User: The target is a PadR family transcriptional regulator from Bacillota, possibly just one domain: MAKTSNYLFKLDLMILSLLKEKDQYAYELTKEIAEKSKGRIEPKNGTMYPIIYKLIENGYISSNTIIYHNKARVYYHLEPAGKEYLDKIIVEFDELVDCINSFIHKD

The starting minibinder is: SNSPFRIKNPSRKQMIEIIEMYRETKEKELGQPLSKLQEMFMKRAYKAIKNKDDKAAKMYFEMFMNEVNADFEKADQ

Computed backbone of the complex, before any changes:
């Protein structure tokens, strides 16, 4: 079975899109990425944390700790600046796809 | 109490207390010490706390909790 890092180049877009739907913790994000990609993208800790904490540093997402029955979960939340950034990178991604398609598909 | 308790910006004291609680809870529920990765994040959080680097402390504290939570999620499978 082949894993390819080519799918990981838009992991920030995937994370922000998932958080737009609801606040989630890291295990949920990893699980949903694997499920929605049908196993093609299975991010590891070394890949996820740098992306998450860069997004936090930039103010695009925030984190909260919830403690219940001696267990703690870190939940991530999409901030307004992150929503604006997400809208921007969606446009940029669509433009990239259009650019690539102009080479692949002759309309 | 039994109600969920939310902390957006834990104090240095709170981070220490939660890390110790979580280490004890893992030993109690899973019978396992911290993994090498979990221990690394814990030590980095403590170092950042000692250095009063609250941004790094929160980051490593959260990474620590995420990794221990992954063990709890695997045990529930």
């Amino acid at each position: 079975m082949a894993k390819t890092s080519n799918y990981l180049f838009k992991l920030d877009l995937m994370i922000l899109s998932l958080l737009k739907e609801k606040d989630q913790y890291a295990y949920e994000l990893t699980k949903e990425i694997a499920e929605k990609s049908k196993g093609r993208i299975e991010p590891k800790n070394g890949t996820m944390y740098p992306i998450i904490y860069k997004l936090i540093e930039n103010g695009y997402i925030s984190s909260n700790t919830i403690i219940y029955h001696n267990k703690a979960r870190v939940y991530y939340h999409l901030e307004p600046a992150g929503k604006e950034y997400l809208d921007k990178i969606i446009v940029e991604f669509d433009e990239l796809v259009d650019c690539i398609n102009s080479f692949i598909h002759k309309d | 109490s039994n109600s969920p308790f939310r902390i957006k910006n834990p104090s240095r004291k709170q981070m220490i207390e939660i890390i110790e609680m979580y280490r004890e809870t893992k030993e109690k529920e899973l019978g396992q010490p911290l993994s090498k990765l979990q221990e690394m994040f814990m030590k980095r959080a403590y170092k950042a706390i000692k250095n009063k680097d609250d941004k790094a402390a929160k980051m490593y504290f959260e990474m620590f909790m995420n990794e221990v939570n992954a063990d709890f999620e695997k045990a529930d499978q």

Where do they meet?

Reply: Binder helix 3 lies across target helix residues Tyr49 and Tyr53 and the strand carrying Val74. A short binder strand pairs with target Thr65 and Ile67, while helix 1 meets target Asn70 to Ala72. All structures and binding outcomes here are computed, not measured.

User: How does p.Glu29Pro + p.Glu67His in the binder compare with the start?

Reply: It is less likely to bind, by the model. Pro29 loses the salt bridge to target Lys71 and may distort helix 1. In helix 3, His67 rests against target Asn45 and Tyr49 without the glutamate's hydrogen bonds. Either mutation could be responsible.

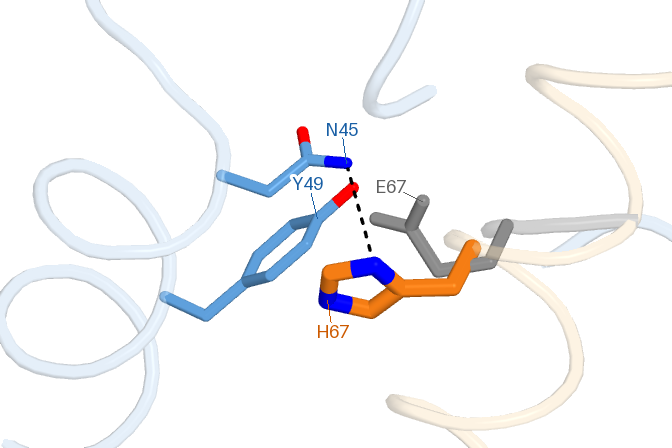
Binder p.Glu67His beside target Asn45 and Tyr49, with the old side chain gray, the new one orange and target residues blue. These views use one predicted model apiece and draw its polar contacts as dashes; only those that persist from model to model count as bonds in the text.

User: What about p.Glu62Arg + p.Glu73Ala?

Reply: The model makes binding far less likely. Both sit in helix 3, where Glu62 hydrogen-bonds to target Tyr53 and Ser63, and Glu73 engages target Tyr25, Tyr27 and Arg73. The variant cannot be placed reliably, so its contacts are unknown.

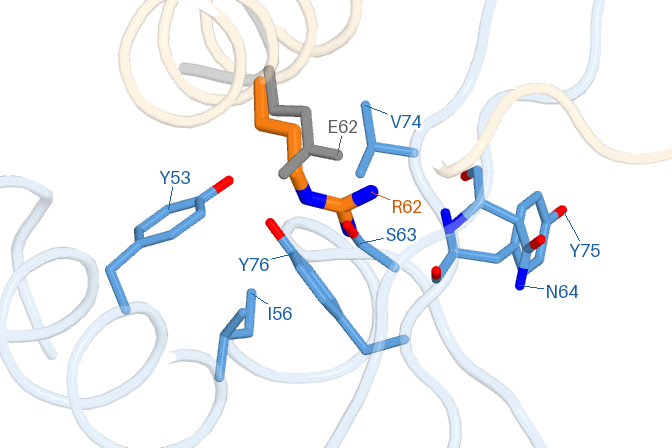
Binder p.Glu62Arg, overlaid on the earlier pose near target Tyr53, Ser63 and Val74.

User: And p.Asn2Asp + p.Lys8Ile?

Reply: This variant is about as likely to bind, by the model, so the start remains the running best. These loop positions lose their packing on target His69 and Asn64, and binder Phe5 lets go of target Ile67. The contacts don't explain why this costs so little.

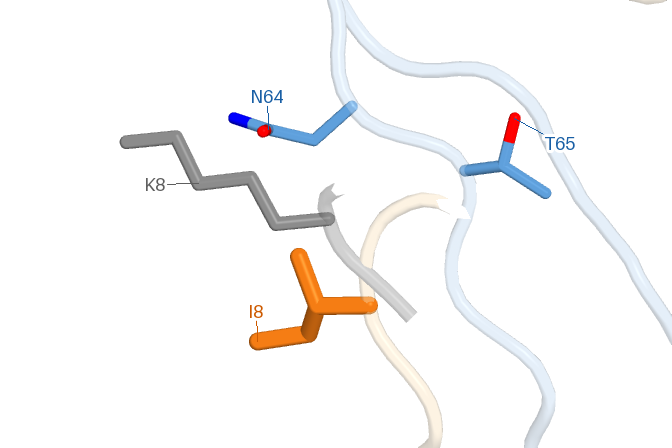
Binder p.Lys8Ile near target Asn64 and Thr65, with the old binder overlaid on the new pose.

User: What happens with p.Met21Thr + p.Asn66Val?

Reply: Binding becomes far less likely in the model, with no dependable pose. Met21 in helix 1 ordinarily touches target Asn70, while Asn66 in helix 3 sits against target Ala26 and Tyr49 and hydrogen-bonds to Tyr76. Valine's side chain cannot make that bond, though neither mutation is isolated.

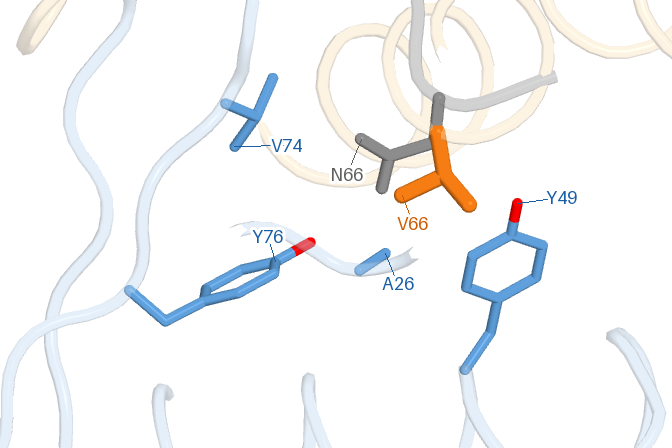
Binder p.Asn66Val, overlaid on the earlier pose among target Ala26, Tyr49, Val74 and Tyr76.

User: How does p.Glu67Tyr fare?

Reply: It is more likely to bind, by the model, and becomes the running best. Tyr67 packs against target Asn45 and Tyr49, giving up the glutamate's hydrogen bonds to both. A broad ring may cover this patch without the cost of partly burying a charge. Histidine reaches the same residues, but the accompanying proline obscures its effect.

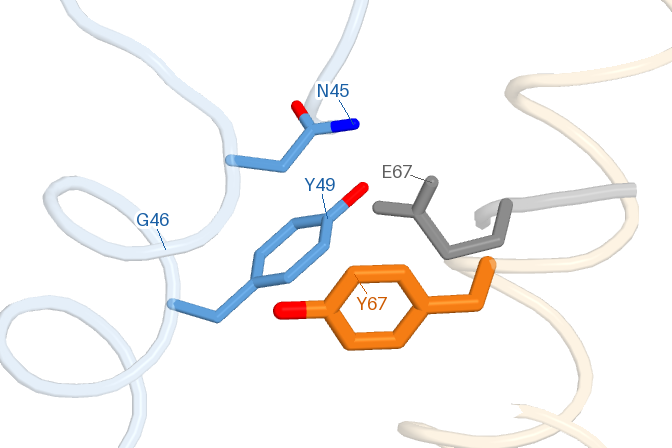
Binder p.Glu67Tyr with target Asn45, Gly46 and Tyr49.

User: What does adding p.Lys8Arg + p.Phe61Gln do?

Reply: By the model, that leaves it less likely to bind. Arg8 keeps contact with target Asn64 and adds a salt bridge to Glu79, but Gln61 in helix 3 loses a glancing contact with target Thr65. Helix 1 also sheds packing, so Phe61 may help support the binder's shape.

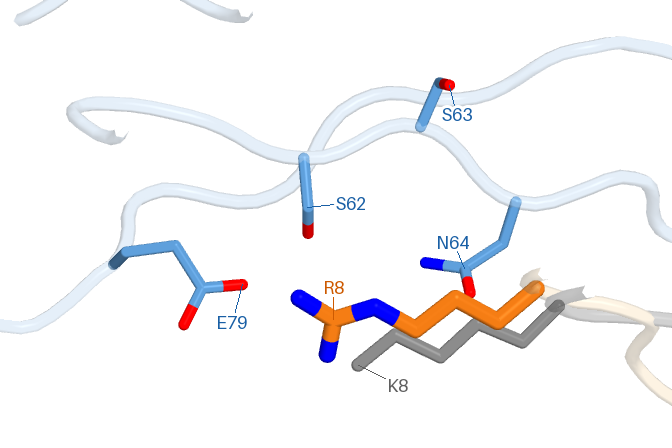
Binder p.Lys8Arg with target Ser62, Ser63, Asn64 and Glu79.

User: And p.Glu62Arg by itself?

Reply: It is far less likely to bind, by the model, and has no trustworthy pose. Glu62 accepts hydrogen bonds from the hydroxyls of target Tyr53 and Ser63 while fitting against Val74. Arginine, longer and positively charged, probably matches neither the space nor the bonding. This mutation alone could account for the earlier result with p.Glu73Ala.

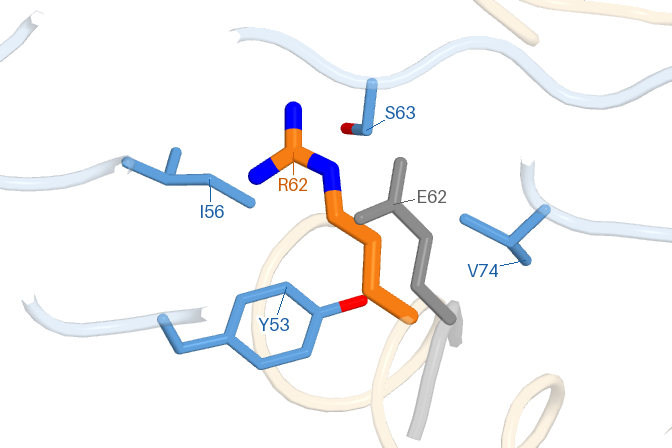
Binder p.Glu62Arg, overlaid on the earlier pose beside target Tyr53, Ile56, Ser63 and Val74.

User: What about p.Ile7Arg + p.Glu73Tyr?

Reply: The model rates this pair far less likely to bind. The binder strand loses its backbone hydrogen bonds from position 7 to target Thr65 and from Phe5 to target Ile67. Tyr73 keeps neither the packing on target Tyr27 nor the salt bridge to target Arg73. Disrupted strand pairing is a plausible cause, though the effects are entangled.

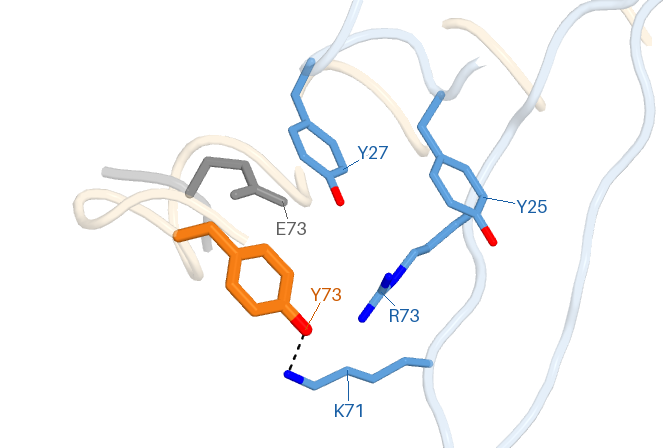
Binder p.Glu73Tyr with target Tyr25, Tyr27, Lys71 and Arg73.

User: How does p.Lys8Asp compare?

Reply: Binding is less likely, by the model. Lys8 lies against target Asn64, whereas Asp8 only grazes it and Ser63. Aspartate may be too short to supply that packing.

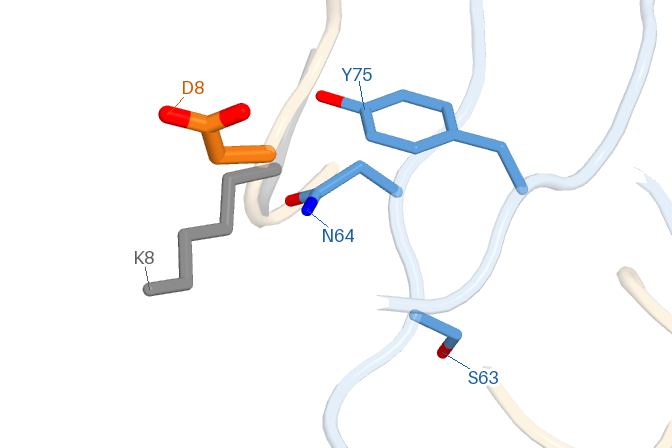
Binder p.Lys8Asp with target Ser63, Asn64 and Tyr75.

User: And p.Met65Ile?

Reply: This one is more likely to bind, by the model, and is carried forward. Ile65 in helix 3 stays against target Ala72 and Val74, while binder Phe61 takes over the contact with target Thr65. A compact, branched hydrophobe may fit these strands more snugly, outweighing the loss of binder Glu73's salt bridge.

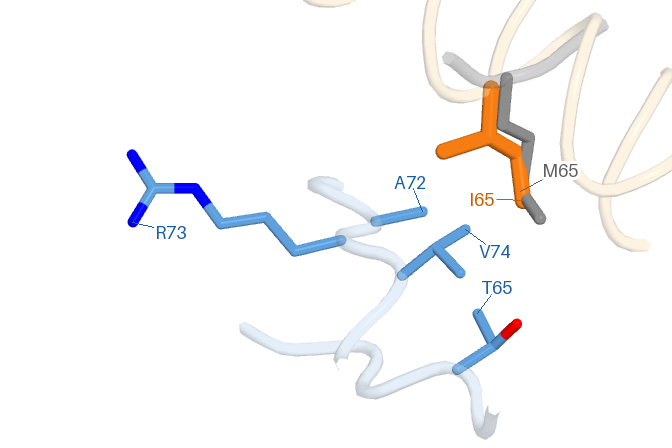
Binder p.Met65Ile with target Thr65, Ala72, Arg73 and Val74.

User: What does p.Asn66Tyr do next door?

Reply: It makes the design less likely to bind, by the model. Tyr66 touches target Ala26 and Tyr49 and hydrogen-bonds to Asn45, but abandons target Val74 and the bond to Tyr76. This spot seems to prefer a small polar amide to a bulky ring.

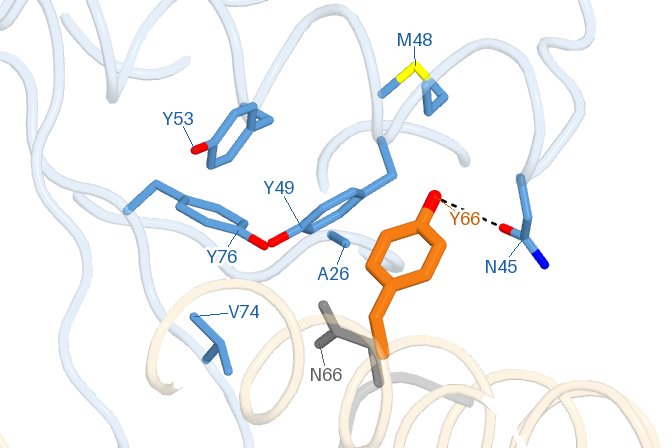
Binder p.Asn66Tyr among target Ala26, Asn45, Tyr49, Val74 and Tyr76.

User: How about p.Phe5Ile + p.Asn69Ala?

Reply: The model finds it more likely to bind, and both mutations join the running best. Ile5 keeps the backbone bond to target Ile67 without the ring's packing. Ala69 in helix 3 gives up a hydrogen bond to the target's Ala72 backbone, while helix 1 gains packing on target Asn70 and Lys71. Isoleucine suits strands and alanine suits helices, which may help, but neither can take sole credit.

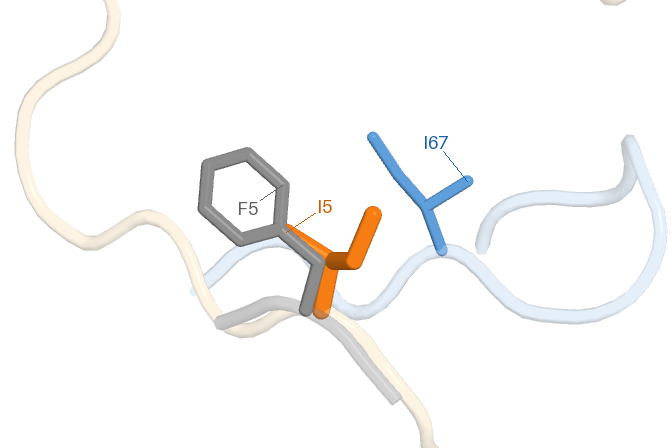
Binder p.Phe5Ile beside target Ile67.

User: And p.Phe72Leu + p.Glu73Ala?

Reply: That variant is far less likely to bind, by the model. Phe72 rests on target Lys71, and Glu73 engages target Tyr25, Tyr27 and Arg73. Neither replacement holds a steady contact, which probably loosens the end of helix 3.

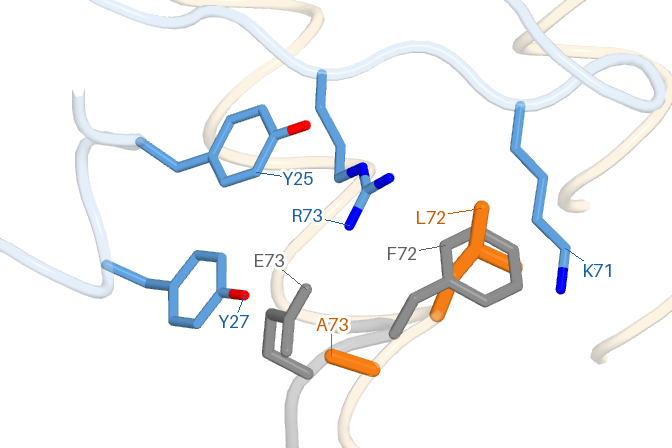
Binder p.Phe72Leu + p.Glu73Ala with target Tyr25, Tyr27, Lys71 and Arg73.

User: What about p.Tyr22Gln + p.Glu73Ala?

Reply: By the model it is more likely to bind, making it the running best. Gln22 in helix 1 loses packing on target Lys71 but preserves the hydrogen bond to the target's Ala72 backbone. Ala73 retains only the contact with target Tyr27, while binder Asn66 gains a bond to the target's Val74 backbone. Alanine is thus tolerated here, suggesting that losing Phe72, alone or together with Glu73, explains the preceding result.

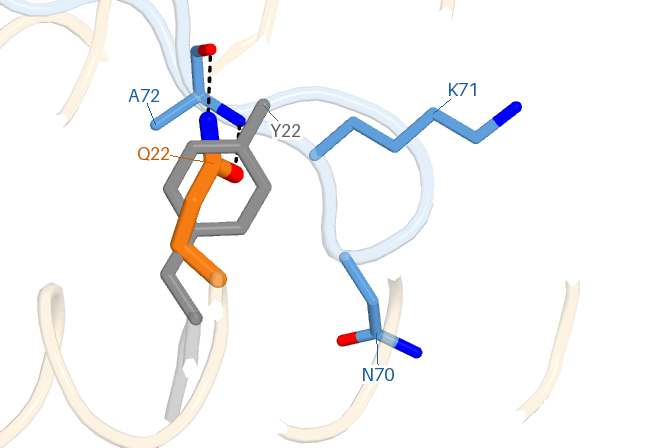
Binder p.Tyr22Gln with target Asn70, Lys71 and Ala72.

User: How does p.Lys8Glu fare?

Reply: Its modelled likelihood of binding is essentially unchanged, so Lys8 stays. Glutamate also lies against target Asn64. That points to length rather than charge as aspartate's problem, although the surrounding design differs.

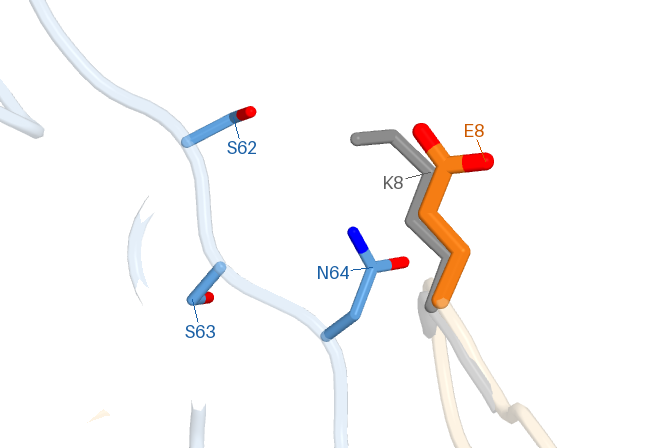
Binder p.Lys8Glu with target Ser62, Ser63 and Asn64.

User: And p.Ile5Leu + p.Arg6His?

Reply: It is about equally likely to bind, by the model, and is not kept. Leu5 preserves the backbone bond to target Ile67 and adds packing there. His6 touches target Ile66 as arginine does and adds a hydrogen bond to Asn64. Backbone pairing may matter more here than extra side-chain contacts.

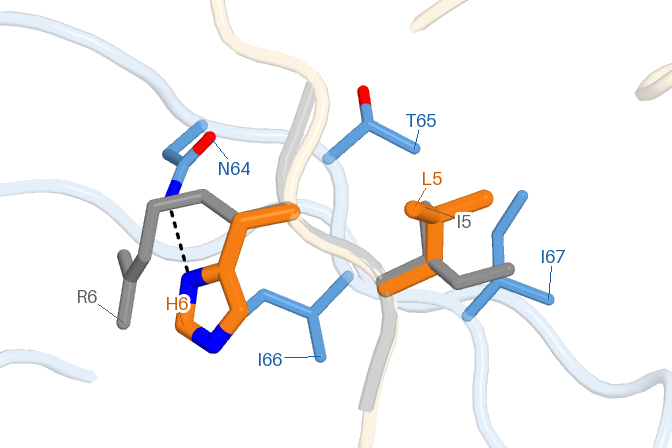
Binder p.Ile5Leu + p.Arg6His with target Asn64, Thr65, Ile66 and Ile67.

User: Which design ranks highest overall?

Reply: The one carrying p.Phe5Ile + p.Tyr22Gln + p.Met65Ile + p.Glu67Tyr + p.Asn69Ala + p.Glu73Ala. By the model it is far more likely to bind than the start, with a confidently predicted interface.

Its sequence is: SNSPIRIKNPSRKQMIEIIEMQRETKEKELGQPLSKLQEMFMKRAYKAIKNKDDKAAKMYFEMFINYVAADFAKADQ

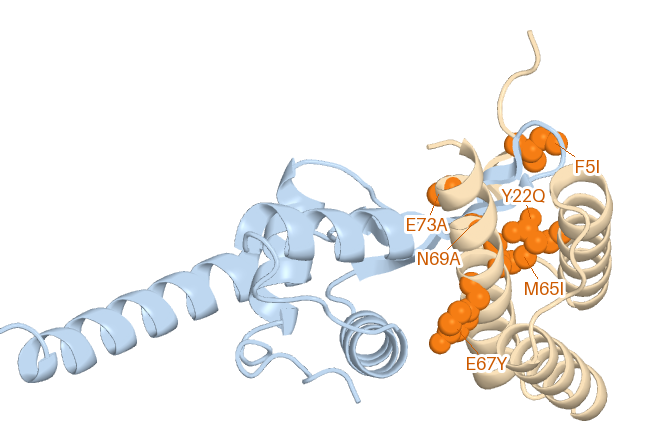
The whole final complex, with the target pale blue, the binder pale orange and side chains that differ from the start as orange spheres.

User: What does this target want from a binder?

Reply: The predictions favor an interface built around helix 3. Its polar anchors are Glu62, facing target Tyr53 and Ser63, and Asn66, facing target Val74 and Tyr76. Around them sit compact, hydrophobic Ile65 on target Val74, aromatic Tyr67 on target Asn45 and Tyr49, and probably Phe72 on target Lys71. Alanine can suffice at binder positions 69 and 73.

They also favor a strand whose positions 5 and 7 pair with target Ile67 and Thr65, and a hydrogen-bond donor at binder position 22 for the target's Ala72 backbone. In the binder, they argue against arginine at 62, tyrosine at 66 and aspartate at 8. Paired mutations cast less certain doubt on arginine at 7, proline at 29, valine at 66 and removing the ring at 61 or 72.